Reshaping a minibinder against a bacterial helix-turn-helix domain

The target is a helix-turn-helix domain-containing protein from Alphaproteobacteria, and the sequence used here may be just one domain of it. The binder is a 75-residue minibinder, made of two helices joined by a loop. Structures and binding outcomes alike come from a prediction model, and nothing has been measured in the lab.

Target sequence: MDGAVARAVKLINDGALDAESVVSLAMRLGISSRHLARLFERYVGATPRQLAKTLRVQRAKRLLDAGGRTMTDIAFQAGFGSLRRFNAAFAEFYGRAPSSLRAKKNRG

Starting binder: MSEEKAYEIAEDFKYLERQLKLLRFLVRIFIRIAEMPKNDIDEEDAEELISMFLGDLKEQVKDVAKEAEEIEEEE

Predicted complex (target, then binder):
Amino acid sequence: MDGAVARAVKLINDGALDAESVVSLAMRLGISSRHLARLFERYVGATPRQLAKTLRVQRAKRLLDAGGRTMTDIAFQAGFGSLRRFNAAFAEFYGRAPSSLRAKKNRG
Amino acid sequence: MSEEKAYEIAEDFKYLERQLKLLRFLVRIFIRIAEMPKNDIDEEDAEELISMFLGDLKEQVKDVAKEAEEIEEEE
């Protein structure tokens, strides 16, 4: 499957799975969702959803560190559908609230 | 050492462990992309993906270093 994995990774990094399903993404790529899952297992070592969540959390962390944005702005710019989901993801990945990570040398 | 102090130290190292898990995840993806057969990905796409994940890797290394410094300050 030439290029399908690379296209999928780029689309996910650009926010594809923020609002659409894995089935929808697979359809855009012209393959079944089961085939996409097999490609991700083989060539990425993570599911499409795991990659999307990790990249979304990474984007949010970079926005948080840059400062100058509210938690709501960070959540939506990173691709979370709600502040609640943003907070839940940070608890899952970091064991801490996003605000506690900002509290140190905050730019103000 | 009090139970409160021991708990705080454990929580700091658990947070460091989570940071290291994210770092490991990025390294594993980078290795997979680098090992991808050239027939499965063209050179331009491979370069773009590598550049993307190297950037994420660099930032995660910074996060790990920062957490280690914060733990040192508490101890």

The site is mostly helical. At one end lie the target's Ala6, Val9, Lys10 and Tyr43. Leu51, Thr54, Leu55 and Gln58 form the middle, with Lys61 and Arg62 further along, and the far end holds Phe93, Tyr94 and Arg96. Each trial makes one or two replacements in the best design so far and is compared with it.

The first trial is L26F, and the modelled interface improves. Leu26, in the binder's first helix, only grazes the target's Gln58, whereas phenylalanine rests against both Gln58 and Leu55. The larger ring probably fills space that leucine leaves empty. Phe26 is carried forward.

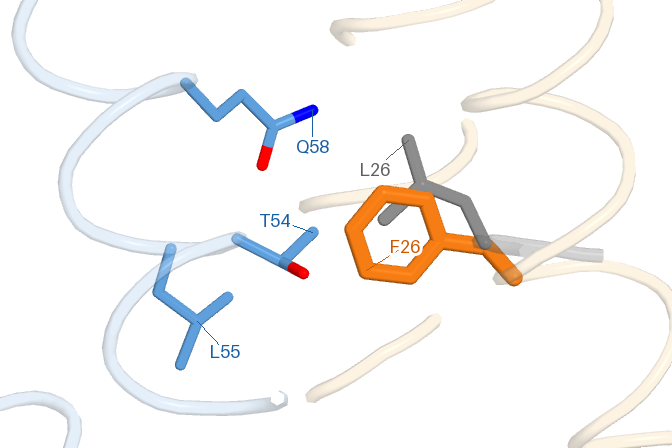
L26F beside the target's Thr54, Leu55 and Gln58, with the old side chain in gray, the new one in orange and target residues in blue. Dashes in these pictures mark polar contacts in a single prediction; the discussion ignores those that don't recur across predictions.

Next, E11F/E48A leaves the prediction about level. The binder's Glu11 gives up a salt bridge and a backbone hydrogen bond to the target's Arg96, while the new ring lies against Arg96 and Lys104. In the second helix, Ala48 keeps only a faint touch of the target's Ala6, where glutamate had packed. Gains and losses may cancel, and neither replacement is kept.

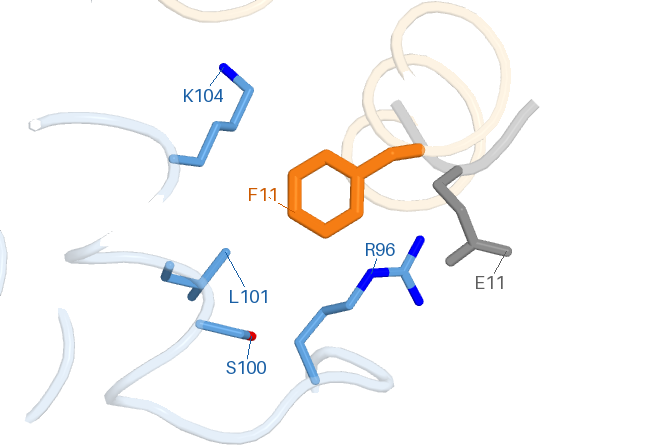
E11F with the target's Arg96, Leu101 and Lys104.

With F25M, the design is predicted to bind far worse. Phe25, in the first helix, covers the target's Ala46, Leu51 and Thr54, and methionine reaches only Leu51 and Thr54. Both side chains are hydrophobic, so the result suggests that this patch prefers a broad, rigid ring to a flexible chain. Phe25 stays.

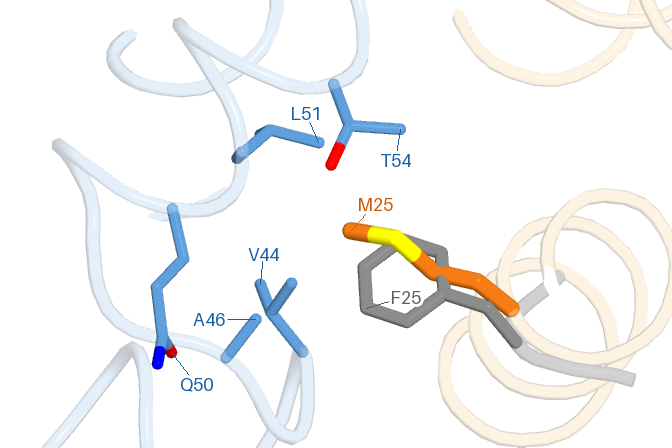
F25M with the target's Ala46, Leu51 and Thr54.

L22A/E70A comes out far behind in the prediction. The binder's Leu22 sits against the target's Phe93 and Tyr94, and alanine loses Tyr94. Position 70, late in the second helix, only skims the target's Lys104 before and after. Lost hydrophobic packing at 22 is the likelier cause, though the pair is not separated. Both replacements are dropped.

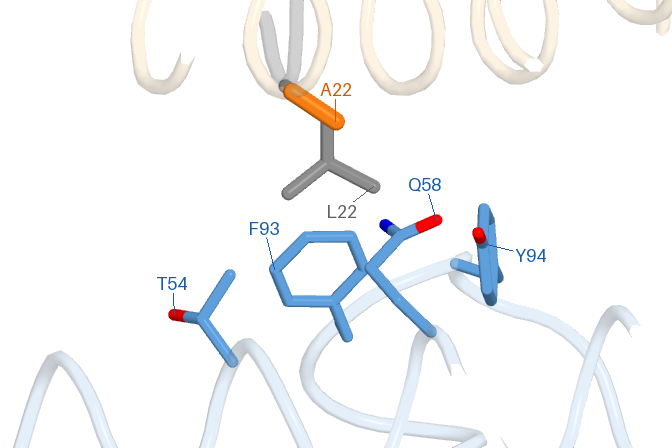
L22A with the target's Phe93 and Tyr94.

M52I/D56K, in the second helix, is expected to enhance affinity. Isoleucine keeps methionine's contacts with the target's Val9 and Lys10 and trades Ala6 for Asn13. Lys56 retains aspartate's backbone hydrogen bond to the target's Gln58, adds a hydrogen bond to Asn13 and lays its long chain against Leu55 and Gln58. That reach may outweigh bringing a positive charge near the target's Arg62, but neither replacement can be credited alone. Both join the best design so far.

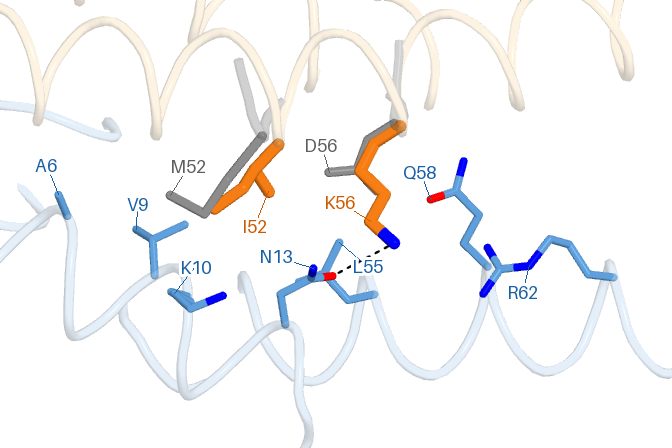
M52I/D56K with the target's Val9, Lys10, Asn13, Leu55, Gln58 and Arg62.

Under Y15I/E67I, the modelled interface deteriorates. Tyr15, in the first helix, spans the target's Tyr94, Arg96 and Leu101, while the shorter isoleucine meets only Arg96. In the second helix, Ile67 forfeits glutamate's salt bridge to the target's Lys104 and finds no lasting partner. Either loss could matter, and the pair is discarded.

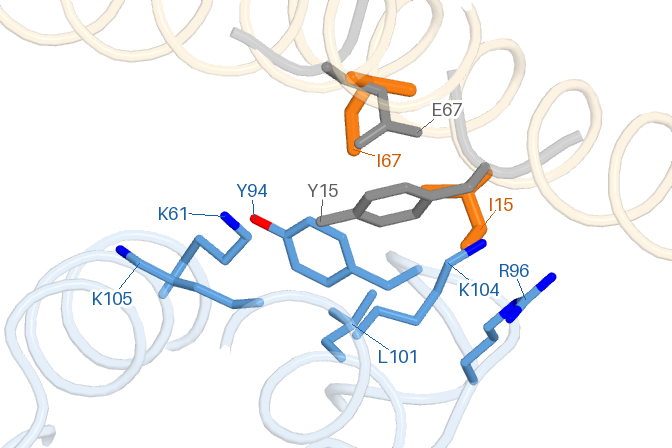
Y15I/E67I with the target's Tyr94, Arg96, Leu101 and Lys104.

F25A/Q60N is predicted to be damaging and is not kept. Ala25 loses all the ring's packing on the target's Ala46, Leu51 and Thr54, while Asn60, in the second helix, turns a glancing contact with the target's Gln58 into a hydrogen bond. The result fits a preference for a ring at 25. The drop is smaller than with methionine, but the parent design and the accompanying replacement make the two hard to compare.

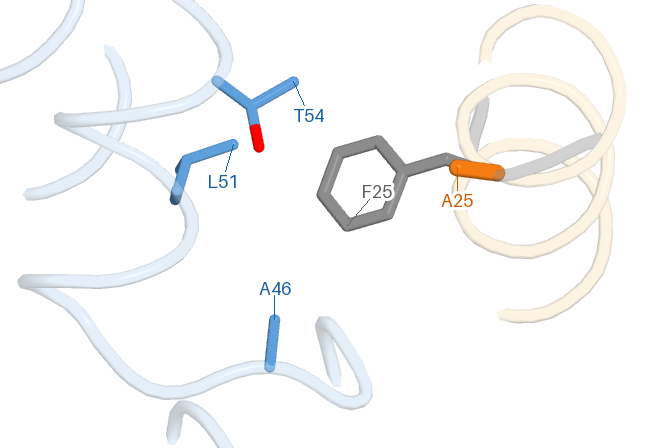
F25A with the target's Ala46, Leu51 and Thr54.

E70K makes no real difference to the prediction, so Glu70 remains. It merely brushes the target's Arg107, and lysine has no stable contact. The salt bridge from the binder's Glu67 to the target's Lys104 also disappears without evident cost. This hints that Leu22 and Tyr15 were the more important losses in their paired trials.

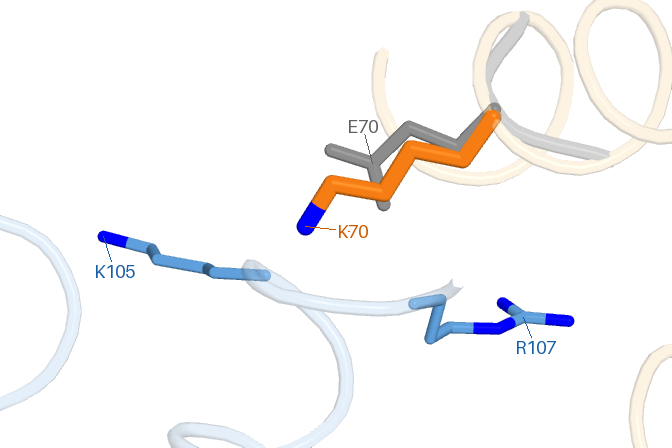
E70K near the target's Lys105 and Arg107.

With F26W, the design is predicted to bind better. Phe26 by now touches the target's Thr54, Leu55 and Gln58. Tryptophan keeps these, extends to Leu51 and forms a hydrogen bond with Gln58. Its larger ring system carries an NH group, which seems well suited to a hydrophobic patch with a polar rim. Trp26 is carried forward.

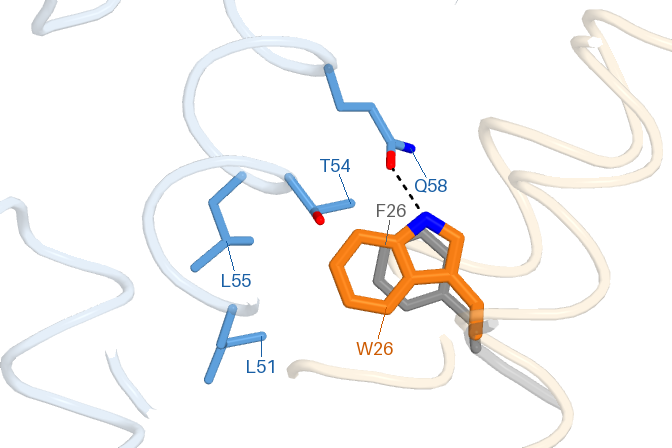
F26W with the target's Leu51, Thr54, Leu55 and Gln58.

D40A, in the binder's loop, is predicted to be tolerated, with no gain that would justify keeping it. Asp40 makes a salt bridge to the target's Arg42 and a hydrogen bond to Tyr43, and alanine retains only the packing against Tyr43. Polar bonds at the edge of an interface compete with water, which may be why these seem dispensable.

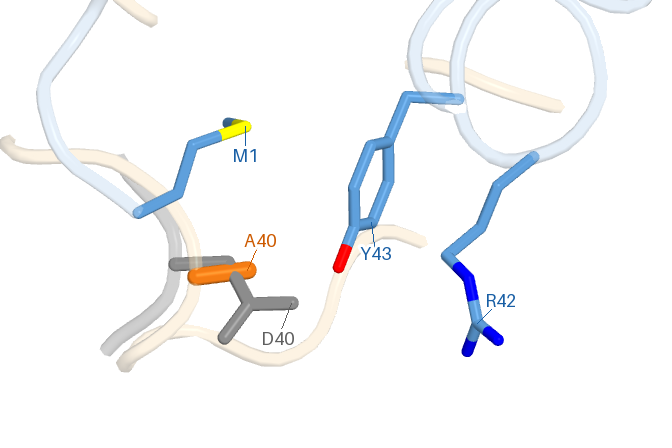
D40A with the target's Arg42 and Tyr43.

Q19D/W26F is expected to reduce affinity sharply, and is rejected. Returning to phenylalanine at 26 gives up the target's Leu51 and Thr54 and the hydrogen bond to Gln58. Asp19, in the first helix, gains a hydrogen bond to the target's Tyr94, but the binder's Leu22 loses contact with that ring. Undoing tryptophan plausibly explains part of the fall, and a charge beside the aromatic patch may add to it.

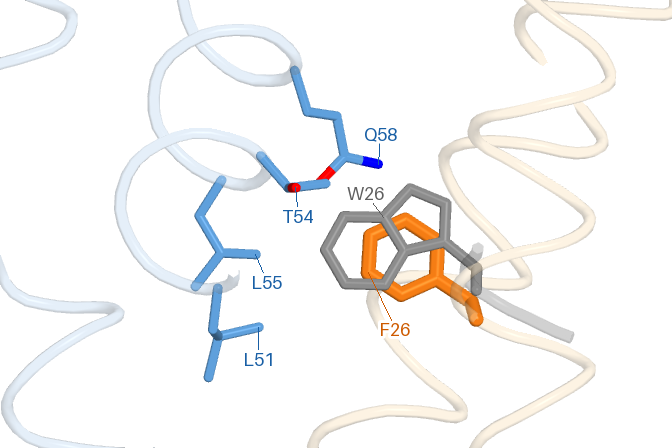
W26F with the target's Leu51, Thr54, Leu55 and Gln58.

After K62E, predicted binding is essentially unchanged. Neither side chain at this position in the binder's second helix holds a contact with the target, so the reversed charge probably has little to act on. The lysine stays.

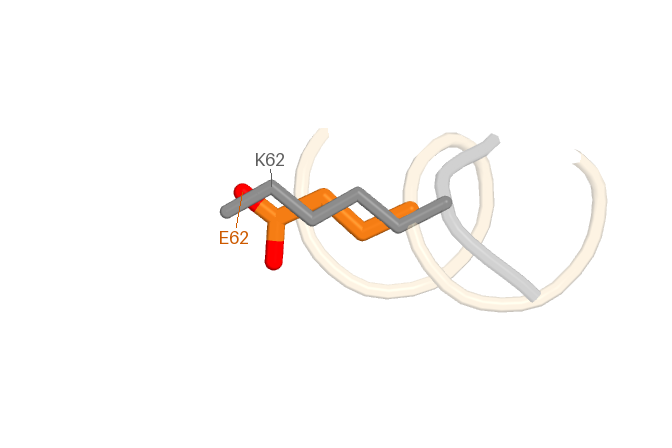
K62E, with no target residue close enough to be drawn.

Y7R also comes out about even and is set aside. Position 7 lies early in the binder's first helix, where neither tyrosine nor arginine engages the target in a lasting way.

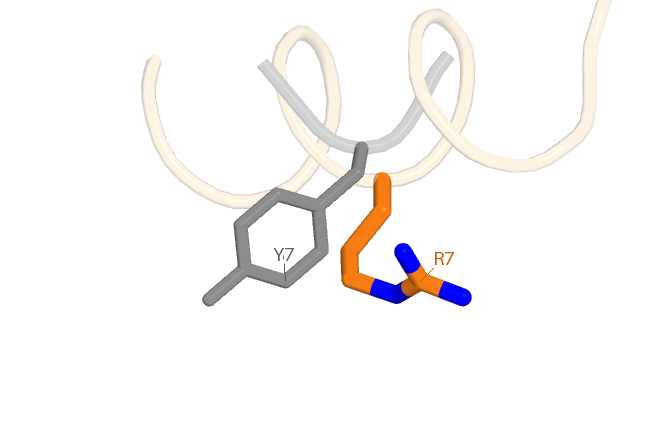
Y7R, with no target residue near enough to show.

K14L is neutral in the prediction and is not adopted. In the first helix, lysine and leucine alike only graze the target's Arg96, apparently too lightly for the loss of charge or the added hydrophobicity to count.

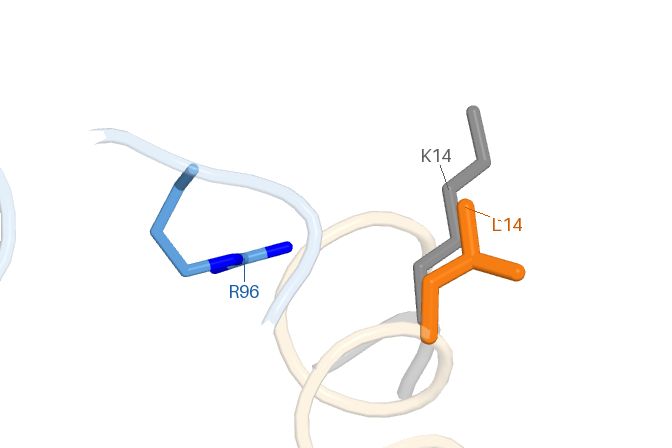
K14L near the target's Arg96.

D40A/D63I is predicted to bind worse. Ala40 again loses its polar bonds to the target's Arg42 and Tyr43, but that was tolerated alone, which points to position 63 in the second helix. Asp63 forms salt bridges with the target's Lys61 and Arg62, while isoleucine scarcely reaches Lys61. An acid seems to suit this basic pair despite the target's nearby Asp65, and both aspartates are retained.

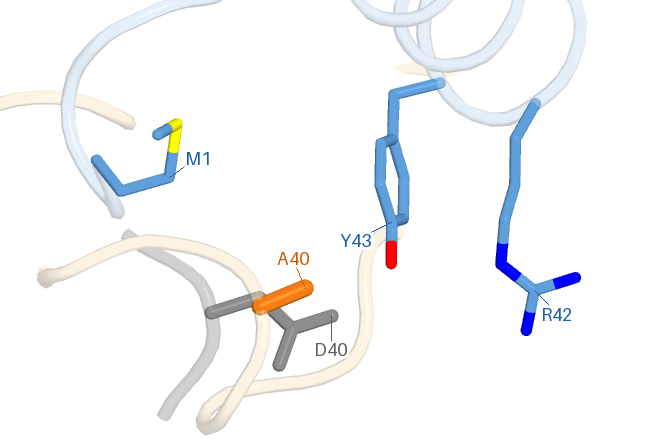
D40A with the target's Arg42 and Tyr43.

Q60L comes out behind in the prediction. The binder's Gln60 only lightly touches the target's Gln58 and Tyr94, and leucine actually packs more closely on Gln58. Elsewhere, however, the binder's Phe53 loses the target's Leu51. Leucine may shift the fit of the helix, though the local contacts do not explain the decline. It is dropped.

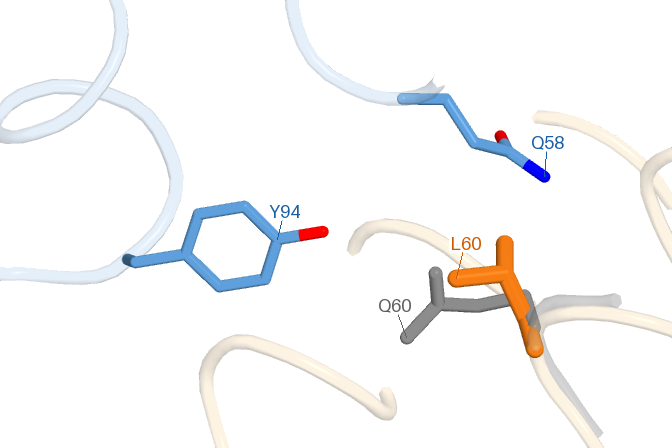
Q60L with the target's Gln58 and Tyr94.

D40T leaves the modelled interface about as good as before, and is not taken up. Like alanine, threonine rests on the target's Tyr43 without the hydrogen bond or the salt bridge to Arg42. This loop position appears not to need its charge.

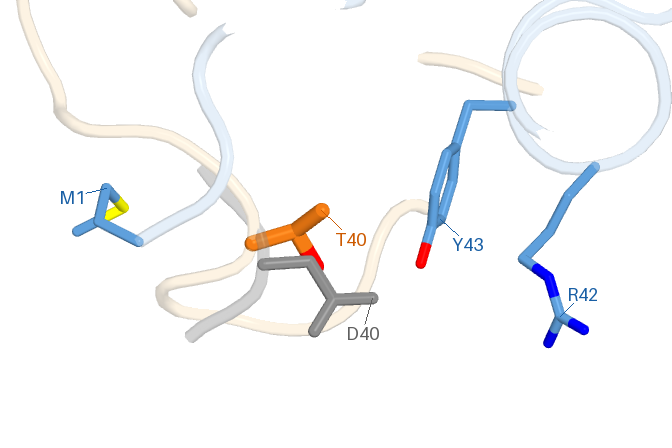
D40T with the target's Arg42 and Tyr43.

Q60H is predicted to be damaging, so Gln60 stays. Histidine brushes the target's Gln58 and Tyr94 just as glutamine does, which offers no local explanation. Other contacts slip, including the binder's Leu22 against Tyr94 and its Asp63 salt bridge to Lys61. As with leucine, the effect may be indirect.

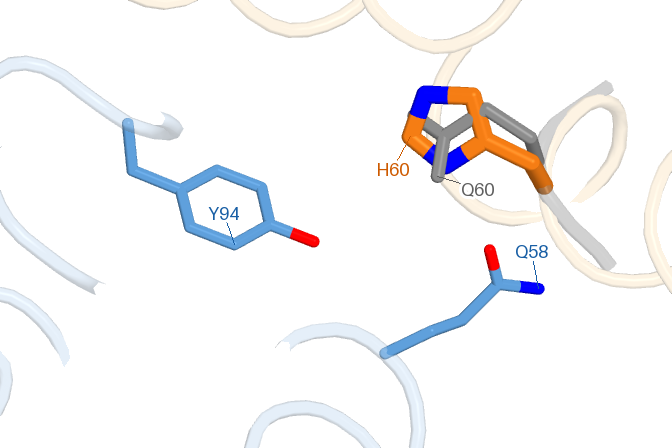
Q60H with the target's Gln58 and Tyr94.

E48A, this time alone, has no appreciable effect on predicted binding and is left out. The binder's Glu48 lies against the target's Lys10 and forms a salt bridge with it, whereas alanine hardly reaches it. This ion pair seems to add little, in keeping with the level result for E11F/E48A.

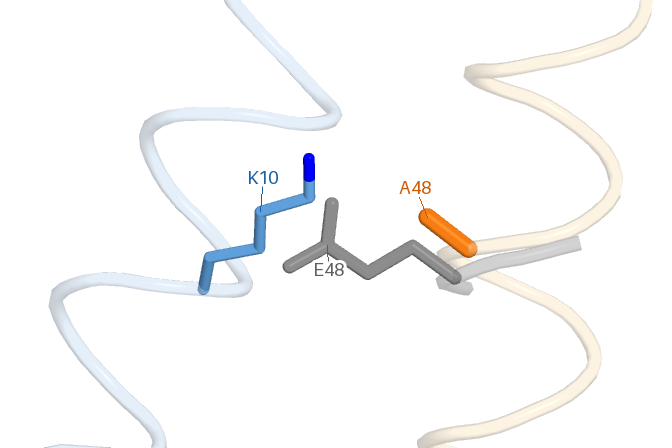
E48A near the target's Lys10.

The best design overall is the one reached with F26W, which differs from the start by L26W/M52I/D56K. It is predicted to bind far better than the starting binder, and its interface is modelled with confidence.

Final binder: MSEEKAYEIAEDFKYLERQLKLLRFWVRIFIRIAEMPKNDIDEEDAEELISIFLGKLKEQVKDVAKEAEEIEEEE

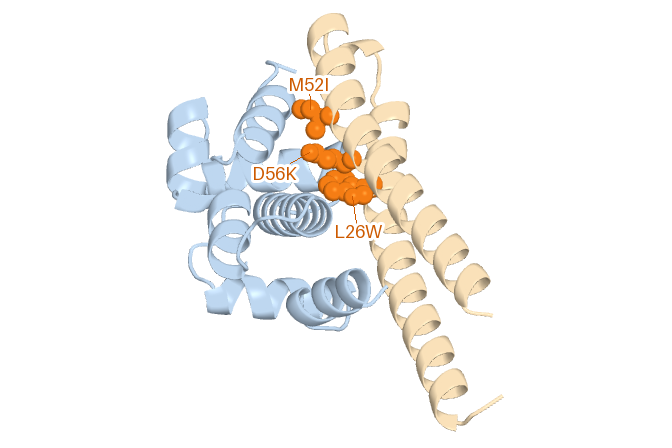
The whole final complex, with the target in pale blue, the binder in pale orange and the side chains that differ from the start as orange spheres.

Above all, the predictions favor large aromatic side chains over the middle of this site. At binder position 26, phenylalanine does better than leucine, and tryptophan better still, covering the target's Leu51, Thr54 and Leu55 while hydrogen bonding to Gln58. Next door they favor Phe25, against the target's Ala46 and Thr54. The binder's Leu22 and Tyr15 appear to hold the patch around the target's Tyr94, although that evidence comes from paired replacements.

On the second helix, the predictions favor Ile52 and Lys56 together, an acid at 63 facing the target's Lys61 and Arg62, and glutamine at 60, for reasons that remain unclear. The binder's salt bridges from 40 and 48 look optional, and the replacements tried at its positions 7, 14, 62 and 70 make little difference on their own. What the predictions argue against is shrinking the central hydrophobic side chains, swapping the ring at 25 for a flexible chain, or putting a hydrophobic residue in place of the polar ones at 60 and 63.